# Fitting a nanobody to the loops and helix of Bem1

The site on Bem1, a cell-polarity scaffold of *Saccharomyces cerevisiae*, posed a problem of mixed chemistry. A phenylalanine and nearby leucines lay among acidic, basic and polar side chains, so a binder had to cover nonpolar surface while leaving charged groups with either water or a partner. In this study a script chose mutations in a nanobody (VHH), and each trial was built on and compared with the template, meaning the best design so far. All structures and changes in binding were computed from predicted interfaces, and none was measured.

Target sequence: GAMGSSTSGLKTTKIKFYYKDDIFALMLKGDTTYKELRSKIAPRIDTDNFKLQTKLFDGSGEEIKTDSQVSNIIQAKLKISVHDI

Starting nanobody: QVQLQESGGGLVQAGGSLRLSCAASGSSISNAIAGWYRQAPGKEREFVAAILTKNIIIYADSVKGRFTISRDNAKNTVYLQMNSLKPEDTAVYYCAVKLSAESDRTYWGQGTQVTVSS

The predicted pose of the binder on its target:
Amino acid sequence: GAMGSSTSGLKTTKIKFYYKDDIFALMLKGDTTYKELRSKIAPRIDTDNFKLQTKLFDGSGEEIKTDSQVSNIIQAKLKISVHDI
Amino acid sequence: QVQLQESGGGLVQAGGSLRLSCAASGSSISNAIAGWYRQAPGKEREFVAAILTKNIIIYADSVKGRFTISRDNAKNTVYLQMNSLKPEDTAVYYCAVKLSAESDRTYWGQGTQVTVSS
């Protein structure tokens, strides 16, 4: 659960998001959940209808759907692409 | 100026195994992110596996449990162990490296052919 991740929450990491032609950033705690991440993105793009993918090596990566994936992304400082559904 | 040389591809029967190597020169890859992509004829290049900072590892769903990515920092080399190979794994496999997650520069190898016969 979220309680097991509370100690990592003191530190934030800047993560870049790519949406259409726009780039924006969020400062995310290491224990940010998938649900929390979506709630932070939605107002920036004015929709709840989107999917997230890692942006790896100039190409698409893995679709992001879990808290564990979000944690890995933050730790590795990966970029994320945001796609309308 | 990073150069990547893939090796280890070839022809193998379904159910067999291959180990791909990606030897890096020009810079240490110990703090880099590295990965493997593949491209079959007439298809788009697709993600296979990546090894990230702090040894965080990501796999495509189609290869989970069959493929293992690893890194040997002393040899400056990234590996892809491919087990239980299937004909649909047939592709040219490309190694990719970024020297940091924040870098915009991706270095690519020239590719190595893997052919899995039924």

Residues were numbered sequentially along each chain, without an antibody numbering scheme. In the starting model, Bem1's loop residue F57 was surrounded by the binder's I33 from CDR1, Y37 and W108 from the framework, and A96, K98 and T106 from CDR3. CDR2 reached the target's helix at N72, Q75 and A76 and its strand at E62, while CDR3 also met the target loop carrying K77 and K79.

## CDR1, CDR2 and the target's F57

Trial 1 combined I33→V in CDR1 with L52→A and I57→K in CDR2, and the variant was predicted to bind better. Valine kept the contact with Bem1's F57 despite being a carbon shorter. Leucine had pressed against the target's A76 and L78, which alanine only grazed, and position 57 had no steady target contact before or after. Relief of crowding at position 52 was plausible, though this trial could not apportion the credit. All three mutations entered the template.

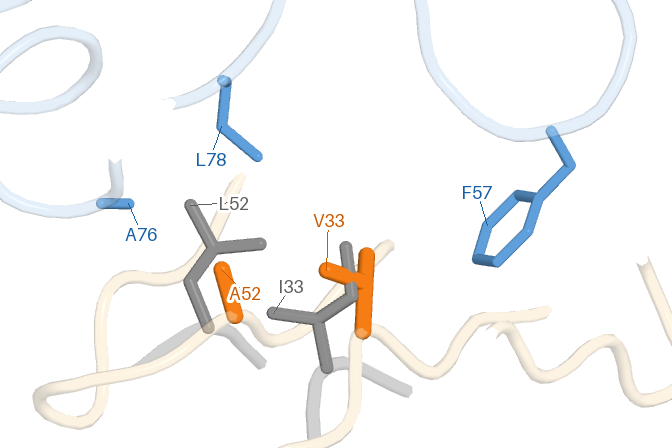
I33→V and L52→A beside target F57, A76 and L78, with old side chains in gray, new ones in orange and target residues in blue. Only one of the repeated predictions is pictured each time, with dashes for its possible hydrogen bonds; the discussion ignores those that don't recur across predictions.

Trial 2 introduced G35→Y in CDR1, and the modelled interaction got far weaker. Glycine had lain just within reach of the target's F57, whereas with tyrosine the nanobody could not be placed reliably. Glycine's lack of a side chain probably left room that the target's ring needed. The template was unchanged.

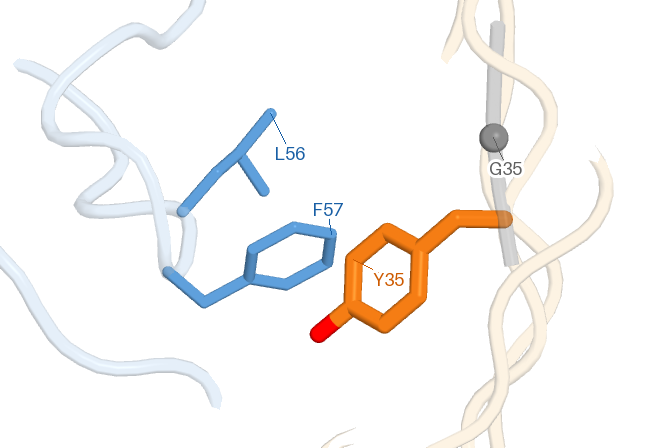
G35→Y beside target L56 and F57.

## CDR3, the lysine loop and the wider binding face

In trial 3, D104→E in CDR3 left predicted binding about the same. Glutamate preserved aspartate's salt bridge with Bem1's K79 and added a hydrogen bond to its Y18, while the binder's W108 came against target D58. The extra contacts brought no clear benefit, and aspartate stayed.

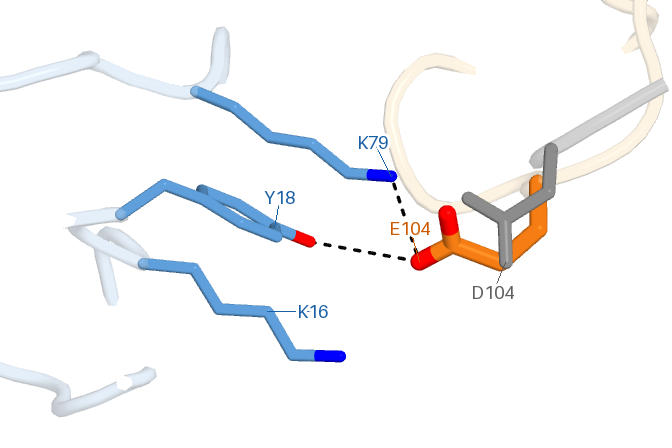
D104→E with target K16, Y18 and K79.

Trial 4 joined G35→R to the CDR2 mutations T53→V and Y59→H, a set expected to hurt badly. The original residues had only brushed the target, G35 at F57, T53 at Q75 and A76, and Y59 at E62. The variant gave no trustworthy pose and was discarded. Bulk at position 35 was a reasonable suspect after trial 2, but arginine was not tested alone.

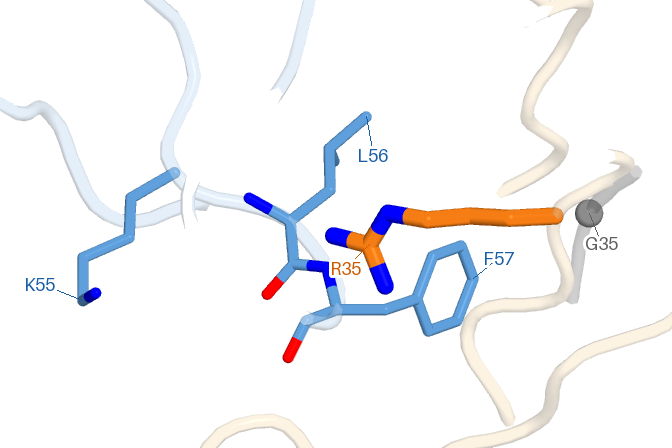
G35→R, with the variant laid onto the earlier design's pose, near target K55, L56 and F57.

Trial 5 shortened a CDR3 side chain through E102→D, and the modelled interaction held steady. Both residues made a backbone hydrogen bond with the target's K79, a contact that apparently did not depend on side-chain length. The template kept glutamate.

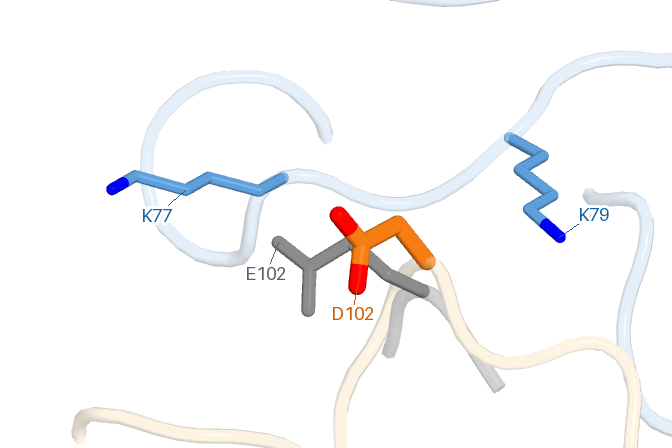
E102→D beside target K77 and K79.

Trial 6 altered CDR3 with A101→P, S103→G and T106→D, which together were expected neither to help nor to hurt. Proline settled against Bem1's K77, where alanine had skimmed the stretch from A76 to K79. Glycine turned serine's faint contact with target K79 into a backbone hydrogen bond, but the binder's E102 lost its own bond to that lysine. Aspartate lay against target F57 as threonine had. The loop seemed to have traded comparable contacts, and none of the mutations was retained.

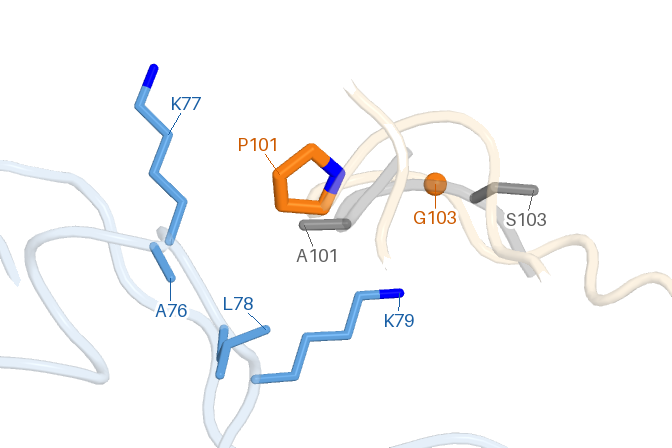
A101→P and S103→G along target A76, K77, L78 and K79.

With A34→L in CDR1, I58→H in CDR2 and D104→E, the variant in trial 7 was predicted to bind worse. Position 34 remained marginal to Bem1's F57. Histidine kept isoleucine's contact with target E62, hydrogen-bonded to it and reached target L56, while the binder's V33 and F47 gained contacts with target L56 and S60, respectively.

Against these gains, position 104 lost its salt bridge with target K79, the binder's E102 lost its backbone bond there, and its I56 left target A76. Since D104→E alone had been neutral, the damage probably came from the other mutations or from the combination. The template stood.

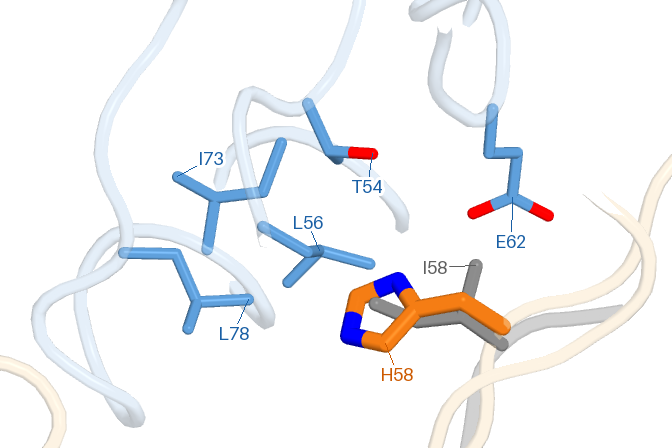
I58→H among target T54, L56, E62, I73 and L78.

## Around the target's F57 and L78

Trial 8 tested G35→L, which was predicted to bind far worse. Glycine's light contact with Bem1's F57 gave way to a complex that could not be modelled with confidence. Leucine ordinarily suits a phenylalanine neighbour, so the result pointed to a lack of space more than to mismatched chemistry. Glycine was kept.

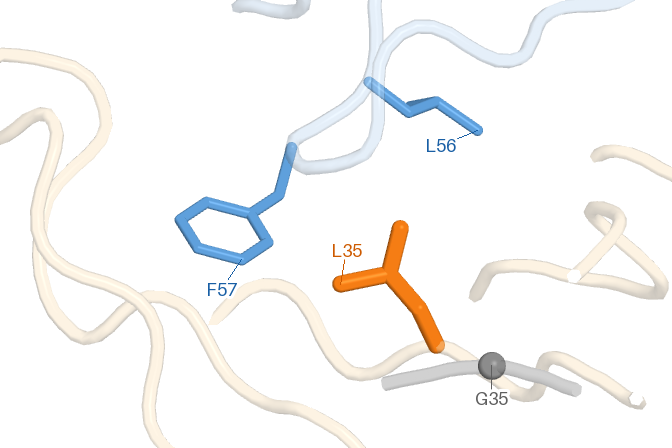
G35→L near target L56 and F57.

In trial 9, V97→A in CDR3 made little difference to the modelled interaction, and it was not adopted. Either residue scarcely reached the target's F57. The backbone hydrogen bond between binder E102 and target K79 disappeared, which suggested that this bond was dispensable.

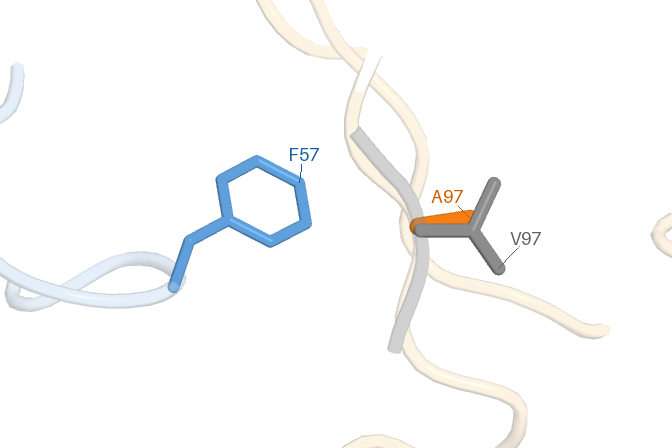
V97→A with target F57.

Trial 10 restored the starting residue through V33→I, with no appreciable change in predicted binding. Both branched side chains rested against Bem1's F57, and valine remained in the template. The gain in trial 1 therefore seemed to belong to one or both CDR2 mutations.

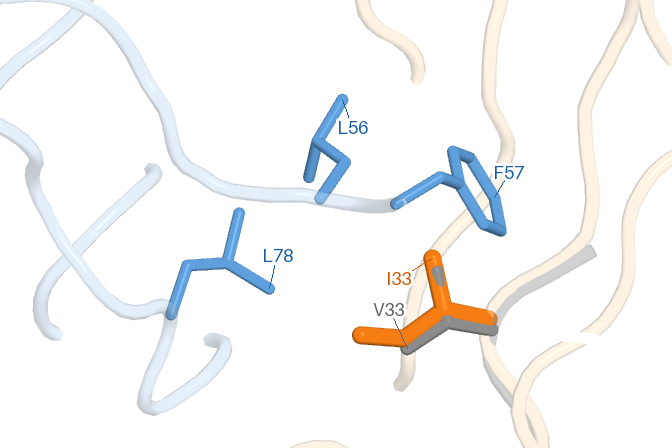
V33→I beside target L56, F57 and L78.

Trial 11 made A52→M, and the modelled interaction got weaker. Methionine lay firmly against the target's A76 and L78, much as the starting leucine had, while alanine hardly met them. Both larger residues belonged to less favored designs, so bulk here may have kept the rest of the binder from seating well. Alanine stayed.

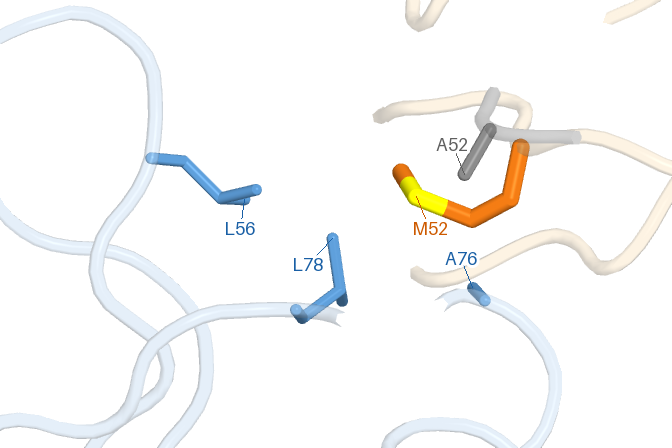
A52→M with target L56, A76 and L78.

## The flanks at the target's E62 and K79

Trial 12 removed a hydroxyl from CDR2 through Y59→F, and the variant was predicted to bind about as well as the template. Both rings only grazed Bem1's E62, so the hydroxyl appeared to contribute little. The mutation was not carried forward.

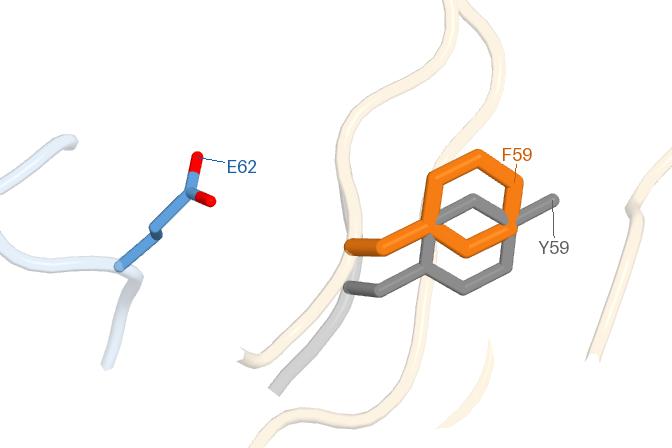
Y59→F near target E62.

The mutation in trial 13, D104→W, was expected to hurt. Tryptophan found no stable target contact to replace the salt bridge with Bem1's K79, and the binder's E102 also lost its backbone bond to that lysine. Because that bond had seemed dispensable, and glutamate alone had been tolerated at position 104, loss of the charge pair was the likelier cause. The template retained aspartate.

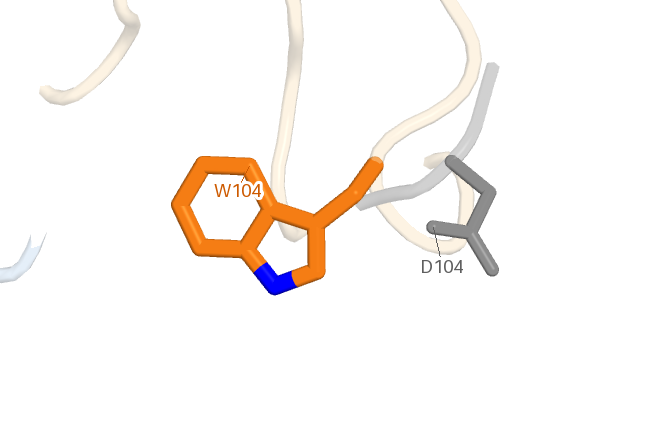
D104→W, with the old binder laid onto the new pose and no target residue close enough to be drawn.

Trial 14 tried Y59→L, and the modelled interaction was essentially unchanged. Leucine, like tyrosine, made only glancing contact with the target's E62, and a new contact between binder K98 and target L56 brought no evident gain. Position 59 did not seem to need a ring, although tyrosine stayed in the template.

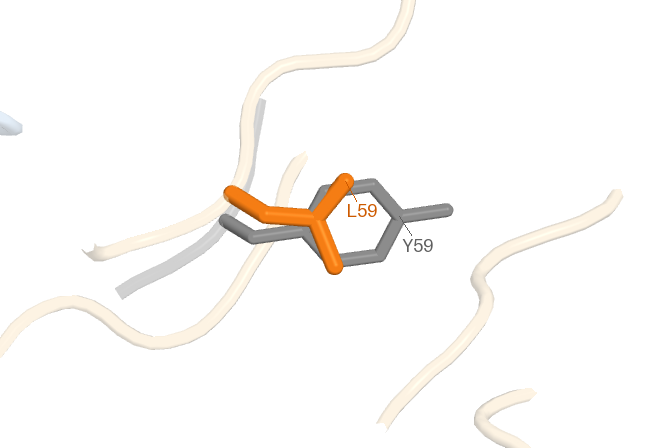
Y59→L, with no target residue close enough to be drawn.

## CDR1 and CDR2 along the target's strand and helix

Trial 15 combined G35→Y with K54→Y and Y59→N in CDR2, and the variant was predicted to bind far worse. The original residues had lightly touched Bem1's F57, Q75 and E62, respectively, and no reliable pose emerged after the change. G35→Y alone had been enough for such a loss, so the trial said little about its companions. The set was dropped.

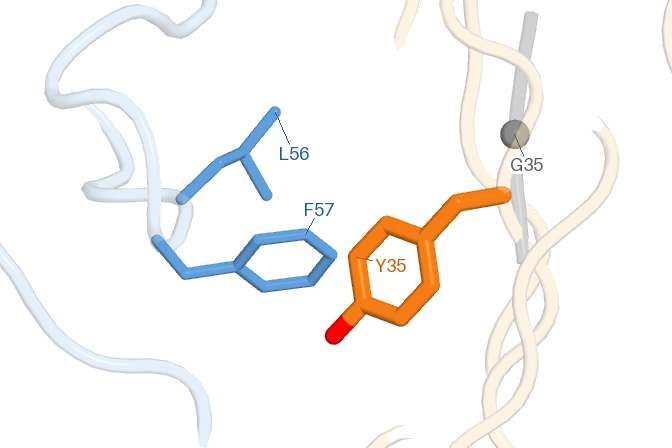
G35→Y next to target L56 and F57.

Trial 16 removed a CDR2 side chain with I58→G, and the modelled interaction got stronger. Isoleucine had leaned on Bem1's E62, whereas glycine only skirted its L56, S60 and G61, and the pose shifted. The binder's Y37 moved its hydrogen bond from the backbone of target S60 to that of D58, and the binder's F47 left target L56 and G61 for F57 and G59. Removing the side chain may have let these framework aromatics fit better around the target loop. This variant became the template.

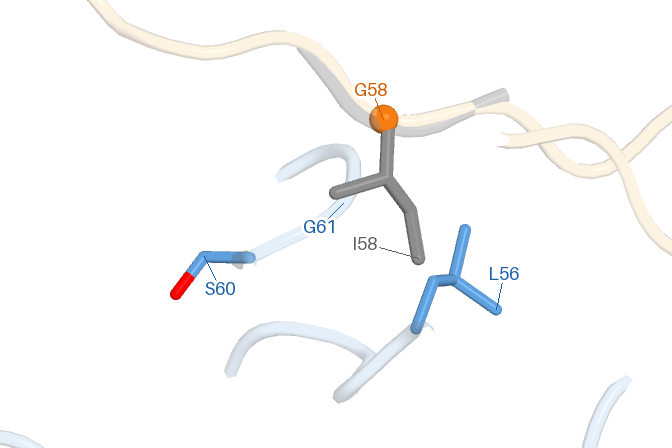
I58→G, with the old binder laid onto the new pose, near target L56, S60 and G61.

Trial 17 tested K54→Y alone, and it was expected to help greatly. In the shifted pose, lysine already lay against Bem1's N72 and Q75 and hydrogen-bonded to Q75. Tyrosine kept those interactions and extended to target A76, although the binder's I56 lost contact with target N72, I73 and L78. A broad, rigid ring with a polar tip plausibly covered this helical surface better than a flexible, charged chain. The mutation was kept.

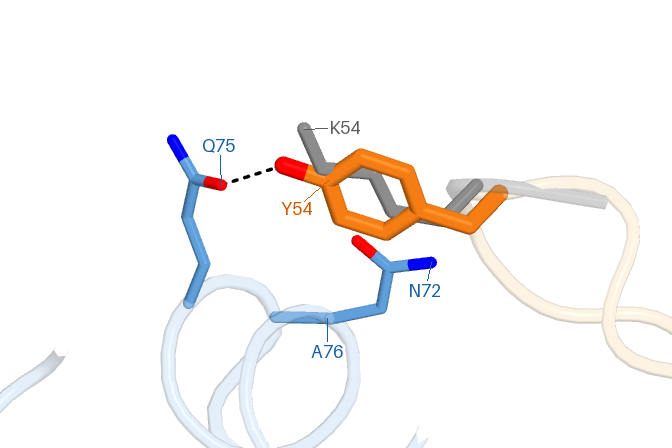
K54→Y beside target N72, Q75 and A76.

## The whole interface

The best design overall came from trial 17 and carried I33→V, L52→A, K54→Y, I57→K and I58→G. It was predicted to bind far better than the starting nanobody, and its interface was modelled with confidence.

Final nanobody: QVQLQESGGGLVQAGGSLRLSCAASGSSISNAVAGWYRQAPGKEREFVAAIATYNIKGYADSVKGRFTISRDNAKNTVYLQMNSLKPEDTAVYYCAVKLSAESDRTYWGQGTQVTVSS

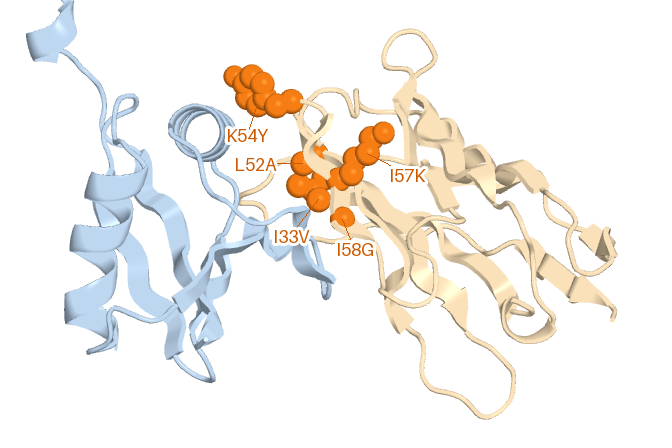
The whole final complex, with the target in pale blue, the binder in pale orange and the side chains that differ from the start as orange spheres.

The predictions favored a binder that enclosed Bem1's F57 while leaving room for its ring. In the final model the binder's V33, Y37, F47, A50, A96 and K98 formed that enclosure, with Y37 also hydrogen-bonding to target D58. Of these, only position 33 was varied, and it accepted valine or isoleucine. Nearby position 35 favored glycine, since every variant with tyrosine, leucine or arginine there was predicted to bind far worse.

In CDR2, the models preferred small residues at positions 52 and 58, alanine and glycine respectively, and a tyrosine at 54 against the target's helix. Position 59 tolerated phenylalanine or leucine. CDR3 accepted several modest changes, and its acidic residues suited the target's lysines. An acid at 104 paired with target K79 in the earlier pose, whereas the salt bridge in the final model joined binder E102 to target K77.

The changes to avoid, by these predictions, were bulk at binder position 35, a long nonpolar side chain at 52 and tryptophan in place of the acid at 104. Added contact alone was a poor guide: the favored binder left space near the target's F57, L78 and strand, and placed an aromatic side chain against the helix.